# Designing a minibinder for D-aminoacyl-tRNA deacylase

The target is D-aminoacyl-tRNA deacylase: MRAVVQRVLHGKVTVENTIVGEITQGLVVLVGVSIDDTIEDVNYIADKIANLRIFDDNGGKMNFSILDVSGEILLVSQFTLLGDARKGRRPNYMNAAKPNDALHLFNKLCEKLKDMGLSVKTGKFGAMMQVSLINDGPVTILLDSKKTF

The starting binder: GKGKKKKYVVVKLKIGTLPSKLRFPVEEGMTDEELIEWTVKLIRKILKANKEMEGRPLEVKVKAYAINIPDADKLIARLEKRLKEMVKEVMQ

Every structure and binding effect described here is a computational prediction, not a measurement.

## The binder's second strand and the loop after it

Q: Should I expect E27A with L42Q to boost binding?

A: No, expect no change. In the binder's loop, Ala27 removes a negative charge from beside the target's Asp57 but makes no stable contact. On the first helix, Gln42 loses leucine's faint touch on the target's Gln25. The starting sequence remains the working design.

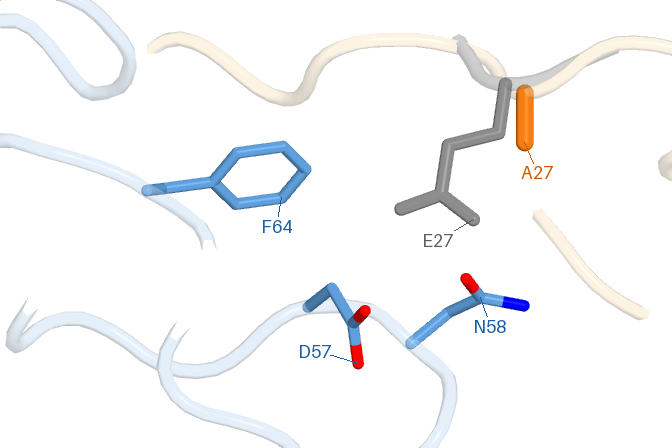
E27A near the target's Asp57, Asn58 and Phe64, with the old side chain gray, the new one orange and target residues blue. Dashes in these pictures mark polar contacts in a single prediction; the text goes by what most predictions agree on, which may be fewer bonds.

Q: Do L22H, E27Q and E54H together raise, lower or preserve predicted binding?

A: They raise it in the model, and this mutant becomes the working design. Where Leu22 rested against the target's Gln25, His22 hydrogen-bonds to it. Neutral Gln27 settles against the target's Asp57 and Phe64, and His54 removes another negative charge from near the target's Glu22. The binder's Asn50 loses a hydrogen bond to the backbone of the target's Leu9. Less repulsion and a new polar contact plausibly explain the gain, though no replacement can be credited alone.

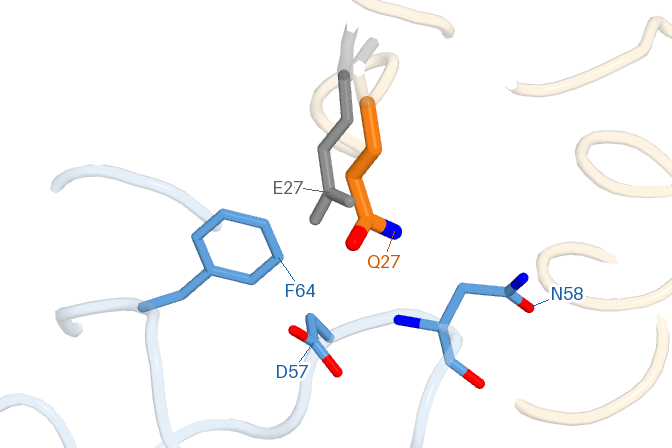
E27Q beside the target's Asp57, Asn58 and Phe64.

Q: Could E52A with M53E tighten the binder's predicted hold?

A: No, binding likely stays level, and neither is kept. On the first helix, Ala52 gives up a marginal contact with the target's Ile134. Met53 lies against the target's His10, Ser132, Leu133 and Ile134, whereas Glu53 keeps only His10. The binder's Asn50 regains its bond to the target's Leu9 backbone, which may offset the lost packing.

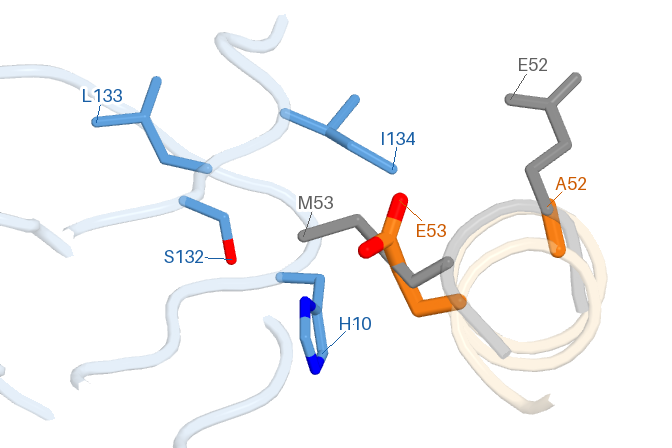
M53E and E52A with the target's His10, Ser132, Leu133 and Ile134.

Q: Is S20Y with W38N expected to enhance or reduce affinity?

A: It is expected to reduce it sharply, so the working design stands. On the strand, Tyr20 trades serine's hydrogen bond to the target's Thr24 for one to Gln25. On the first helix, Trp38 covers the target's Asp57, Asn58 and Phe64, while the much smaller Asn38 only hydrogen-bonds to Asn58. A few contacts appear elsewhere, but they probably cannot make up for the broad ring or the snug serine.

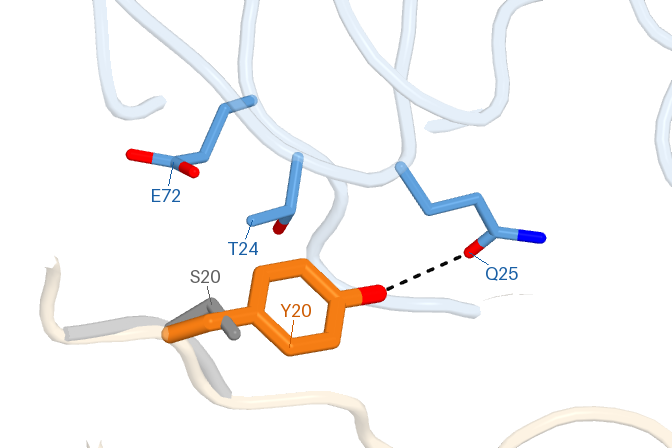
S20Y near the target's Thr24, Gln25 and Glu72.

Q: Do K6Y, L18E and E34P strengthen or weaken the modelled complex?

A: They weaken it greatly in the prediction and are dropped. Glu18 forms a salt bridge with the target's Lys121, but gives up leucine's packing on the target's Glu22 and Thr24. The binder's Ser20 also lets go of that threonine. Tyr6 loses a faint contact with the target's Asp68, and Pro34 only grazes the target's Asn58, as glutamate did. Proline lacks a backbone NH and may also disturb the first helix.

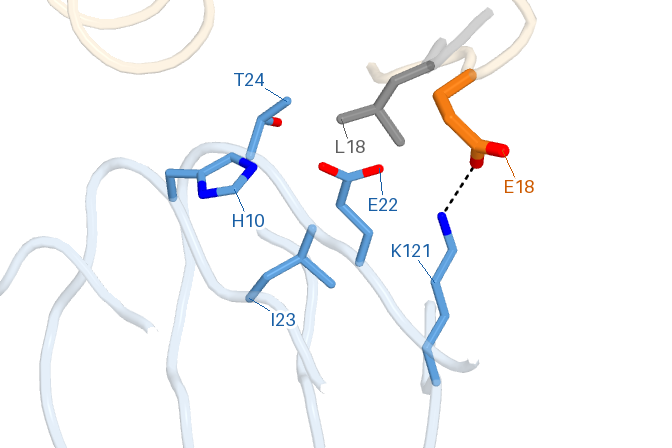
L18E among the target's His10, Glu22, Ile23, Thr24 and Lys121.

## The first helix against target Leu9, His10 and Ile134

Q: Does K45R with V87A reduce predicted binding?

A: No, the prediction is an increase, and both enter the working design. Like lysine, Arg45 lies along the target's Leu9 and forms a salt bridge with Asp136, a site suited to a long chain with a positive tip. Position 87, on the binder's second helix, has no stable target contact either way. The contacts do not explain the gain.

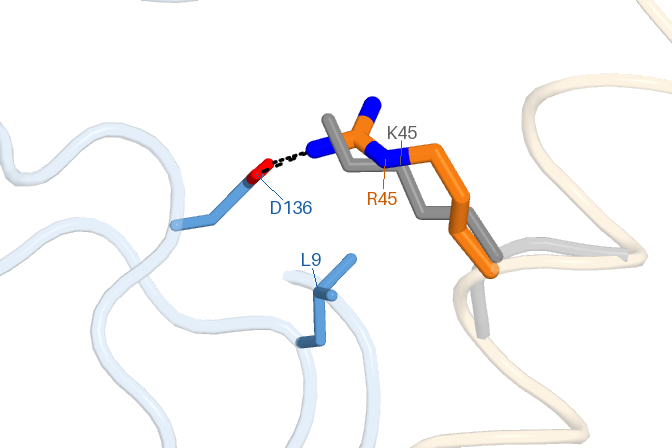
K45R with the target's Leu9 and Asp136.

Q: Should I expect N50A with E52I to boost binding?

A: Yes, a boost is predicted, and this mutant is the new working design. Ala50 only brushes the target's His10, where asparagine packed against it. Ile52 meets the target's Ile134 as glutamate did, but offers a nonpolar partner. The binder's Met53 also gains a backbone hydrogen bond to the target's Lys12. The pair may let this end of the helix seat better.

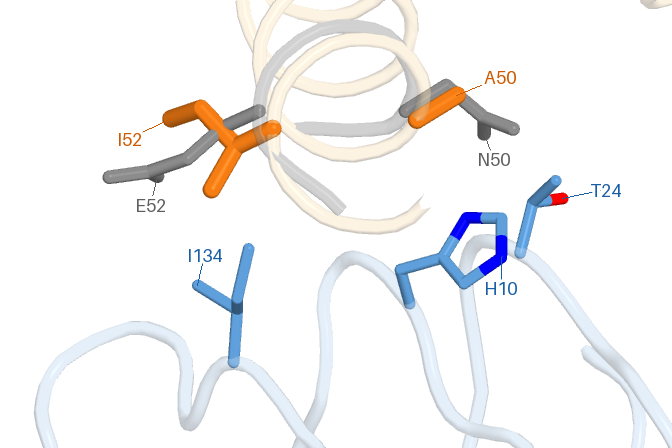
N50A and E52I near the target's His10, Thr24 and Ile134.

Q: Does R45Y with I46G raise, lower or preserve predicted binding?

A: It lowers it in the model, so neither carries forward. Tyr45 still lies on the target's Leu9 but has no charge to pair with Asp136. Gly46 gives up isoleucine's packing on the target's Thr24 and Gln25, and glycine tends to loosen helices. The binder's His22, Arg23 and Gln27 each lose a hydrogen bond too, suggesting that the disturbance spreads.

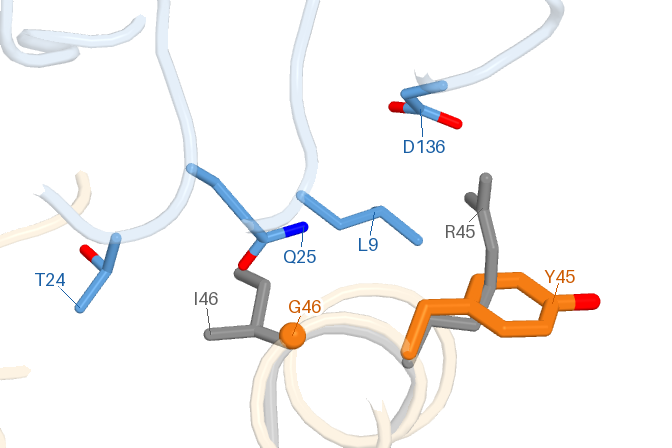
I46G and R45Y with the target's Leu9, Thr24, Gln25 and Asp136.

Q: Could K21E with M53Q boost predicted binding?

A: No, it likely stays level, and the working design is unchanged. The binder's position 21 only skims the target's Val69 and Ser70 with either charge. Gln53 keeps most of methionine's contacts and adds hydrogen bonds to the target's His10 and Ser132. These may merely repay the cost of taking a polar group out of water.

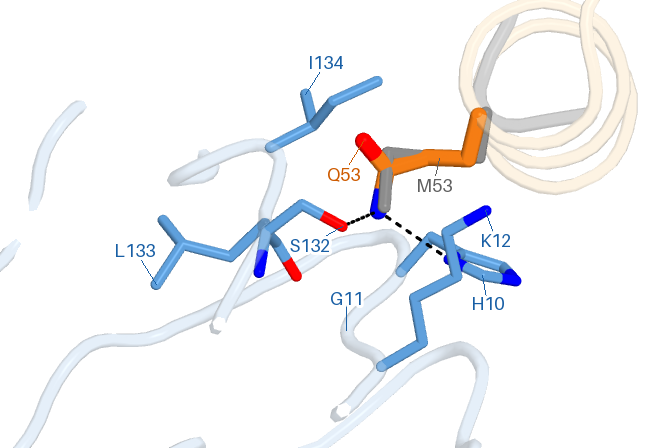
M53Q against the target's His10, Gly11, Lys12, Ser132, Leu133 and Ile134.

Q: Are S20T, I46R and I52Y together expected to enhance or reduce affinity?

A: They are expected to reduce it and are set aside. Thr20 still touches the target's Thr24 but lacks serine's hydrogen bond. Arg46 leaves that threonine and bonds to the target's Gln25, while the binder's His22 loses its own bond there. Tyr52 stays on the target's Ile134, but the binder's Met53 slips off the target's Leu133. A disrupted network around the target's Thr24 and Gln25 is one plausible cause.

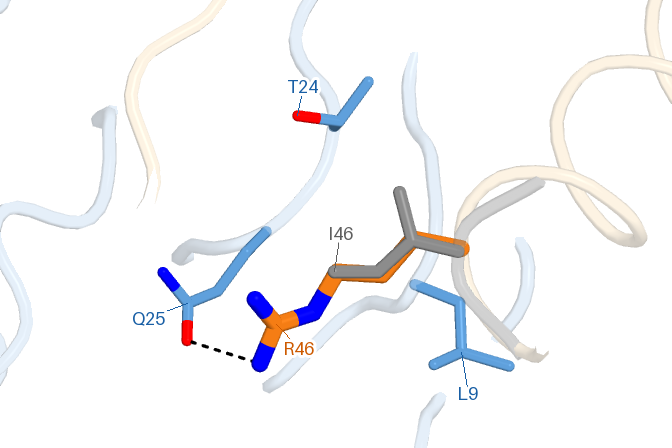
I46R near the target's Leu9, Thr24 and Gln25.

Q: Does Q27S with R45K strengthen or weaken the modelled complex?

A: It is predicted to do neither, so the working design stays. Gln27, which now hydrogen-bonds to the target's Asp57 and Asn58 backbone, becomes a serine with no stable contact. Lys45 keeps the target's Leu9 but here misses the salt bridge to Asp136. Apparently these polar contacts are not essential.

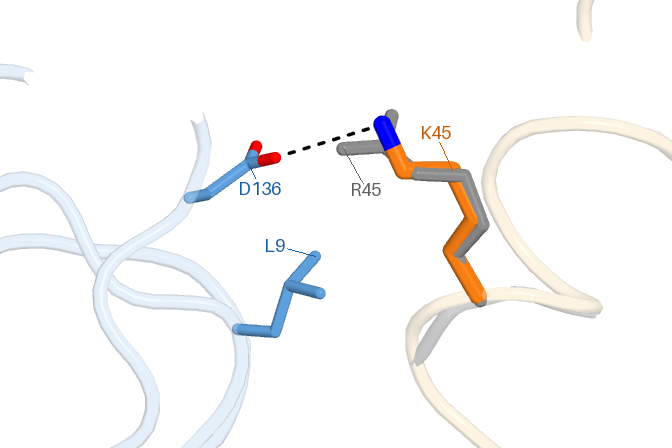
R45K beside the target's Leu9 and Asp136.

## Along the helix and back to the strand

Q: Does L42F with I52L reduce predicted binding?

A: No, predicted binding holds, and the pair is not adopted. Phe42 packs against the target's Leu9 and Gln25, which leucine hardly reaches, and Leu52 takes isoleucine's place on the target's Ile134. There seems to be room for the ring, but little reward for filling it.

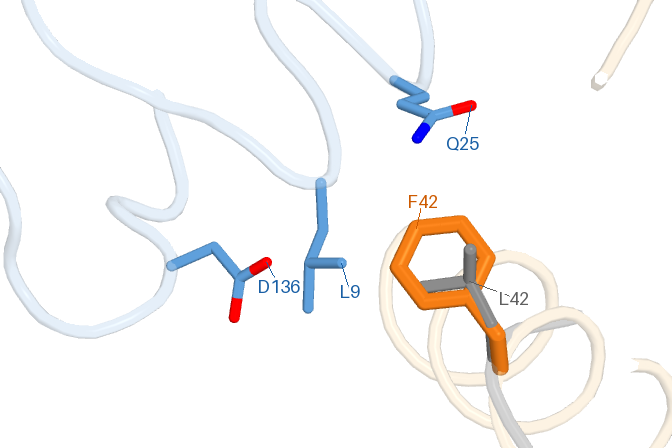
L42F with the target's Leu9, Gln25 and Asp136.

Q: Should I expect W38Q with L42S to boost binding?

A: No, expect a decline, so both are left behind. Of tryptophan's partners on the target, Gln38 keeps Asn58 and loses Asp57 and Phe64. Ser42 makes no stable contact, and the binder's His22 and Gln27 lose their bonds to the target's Gln25 and Asp57. Since the earlier mutant with Gln42 scarcely changes the prediction, losing Trp38 is the likelier cause.

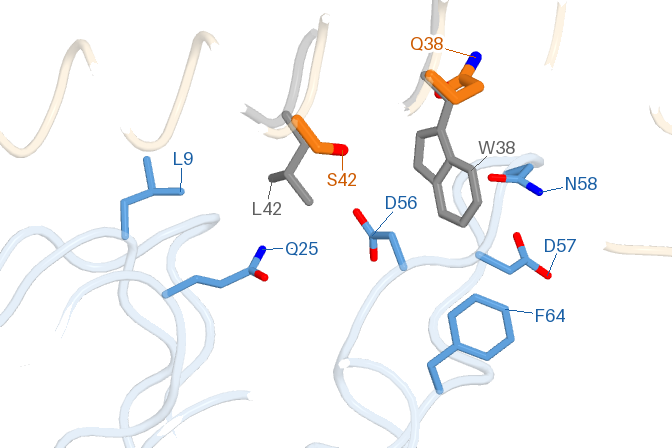
W38Q and L42S near the target's Leu9, Gln25, Asp56, Asp57, Asn58 and Phe64.

Q: Do L18F, M30L and A50L raise, lower or preserve predicted binding?

A: They lower it steeply in the model, and none is kept. Phe18 and Leu30 retain their predecessors' contacts with the target's Glu22 and Asn58, respectively, while Leu50 presses on the target's His10 and Thr24. The binder's His22 loses its bond to the target's Gln25, and the binder's Arg23 loses some grip on the target's Asp68 and Val69. Added bulk at 18 or 50 may push the strand out of place.

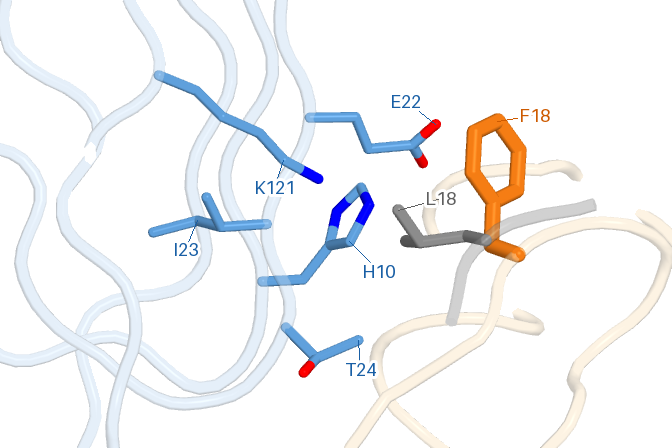
L18F among the target's His10, Glu22, Ile23, Thr24 and Lys121.

Q: Could R45K, A50S and E80K together boost predicted binding?

A: No, it likely stays level, leaving the working design as it is. This time Lys45 keeps both the target's Leu9 and the salt bridge to Asp136. Ser50 stays small and hydrogen-bonds to the target's His10. Position 80, on the second helix, makes no stable contact before or after. A second level result with lysine cautions against crediting arginine for the earlier gain.

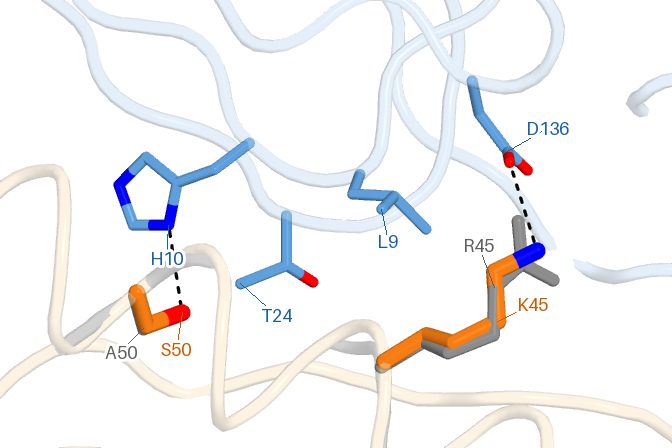
R45K and A50S with the target's Leu9, His10, Thr24 and Asp136.

Q: Is R23D with I46Y expected to enhance or reduce affinity?

A: It is expected to do neither, and is not carried forward. Asp23 loses arginine's hydrogen bonds to the backbone of the target's Leu67 and Asp68, but keeps the backbone pairing with Val69 and the bond to Ser70. Tyr46 shifts from the target's Thr24 to Leu9 and hydrogen-bonds to Gln25. The binder's Gln27 loses its hydrogen bonds. Gains and losses may cancel, or position 23 may work mainly through its backbone.

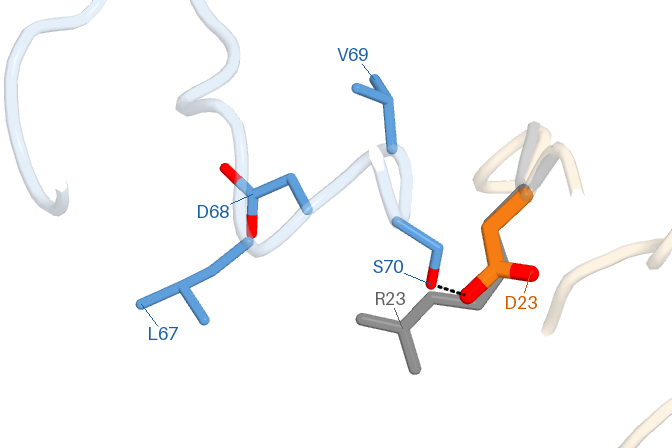
R23D beside the target's Leu67, Asp68, Val69 and Ser70.

## The interface as a whole

The best design carries L22H, E27Q, K45R, N50A, E52I, E54H and V87A. It is predicted to bind far better than the starting sequence, with a confidently modelled interface.

Its sequence: GKGKKKKYVVVKLKIGTLPSKHRFPVQEGMTDEELIEWTVKLIRRILKAAKIMHGRPLEVKVKAYAINIPDADKLIARLEKRLKEMAKEVMQ

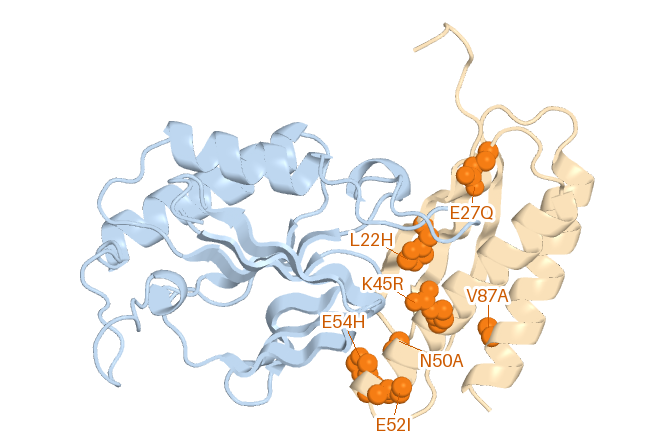
The final complex, with the target pale blue, the binder pale orange and side chains that differ from the start as orange spheres.

Every mutant combines replacements, so the preferences at single positions are inferences. On the binder's strand, the predictions favor Leu18 against the target's Glu22, small Ser20 bonded to the target's Thr24, His22 bonded to the target's Gln25, and backbone pairing between position 23 and the target's Val69. Neutral residues at 27 and 54 suit the target's acidic Asp57 and Glu22.

On the first helix, they favor the broad ring of Trp38 over the target's Asp57, Asn58 and Phe64, and arginine or lysine at 45 beside the target's Leu9 and Asp136. Position 46 takes isoleucine or tyrosine against the target's Gln25, and position 50 a small residue by the target's His10. Isoleucine or leucine at 52 and methionine or glutamine at 53 cover the patch around the target's Ile134.

The predictions argue against shrinking Trp38, enlarging Ser20, putting glutamate or phenylalanine at 18, glycine or arginine at 46, or leucine at 50. They also discourage trading established packing for a new hydrogen bond or salt bridge.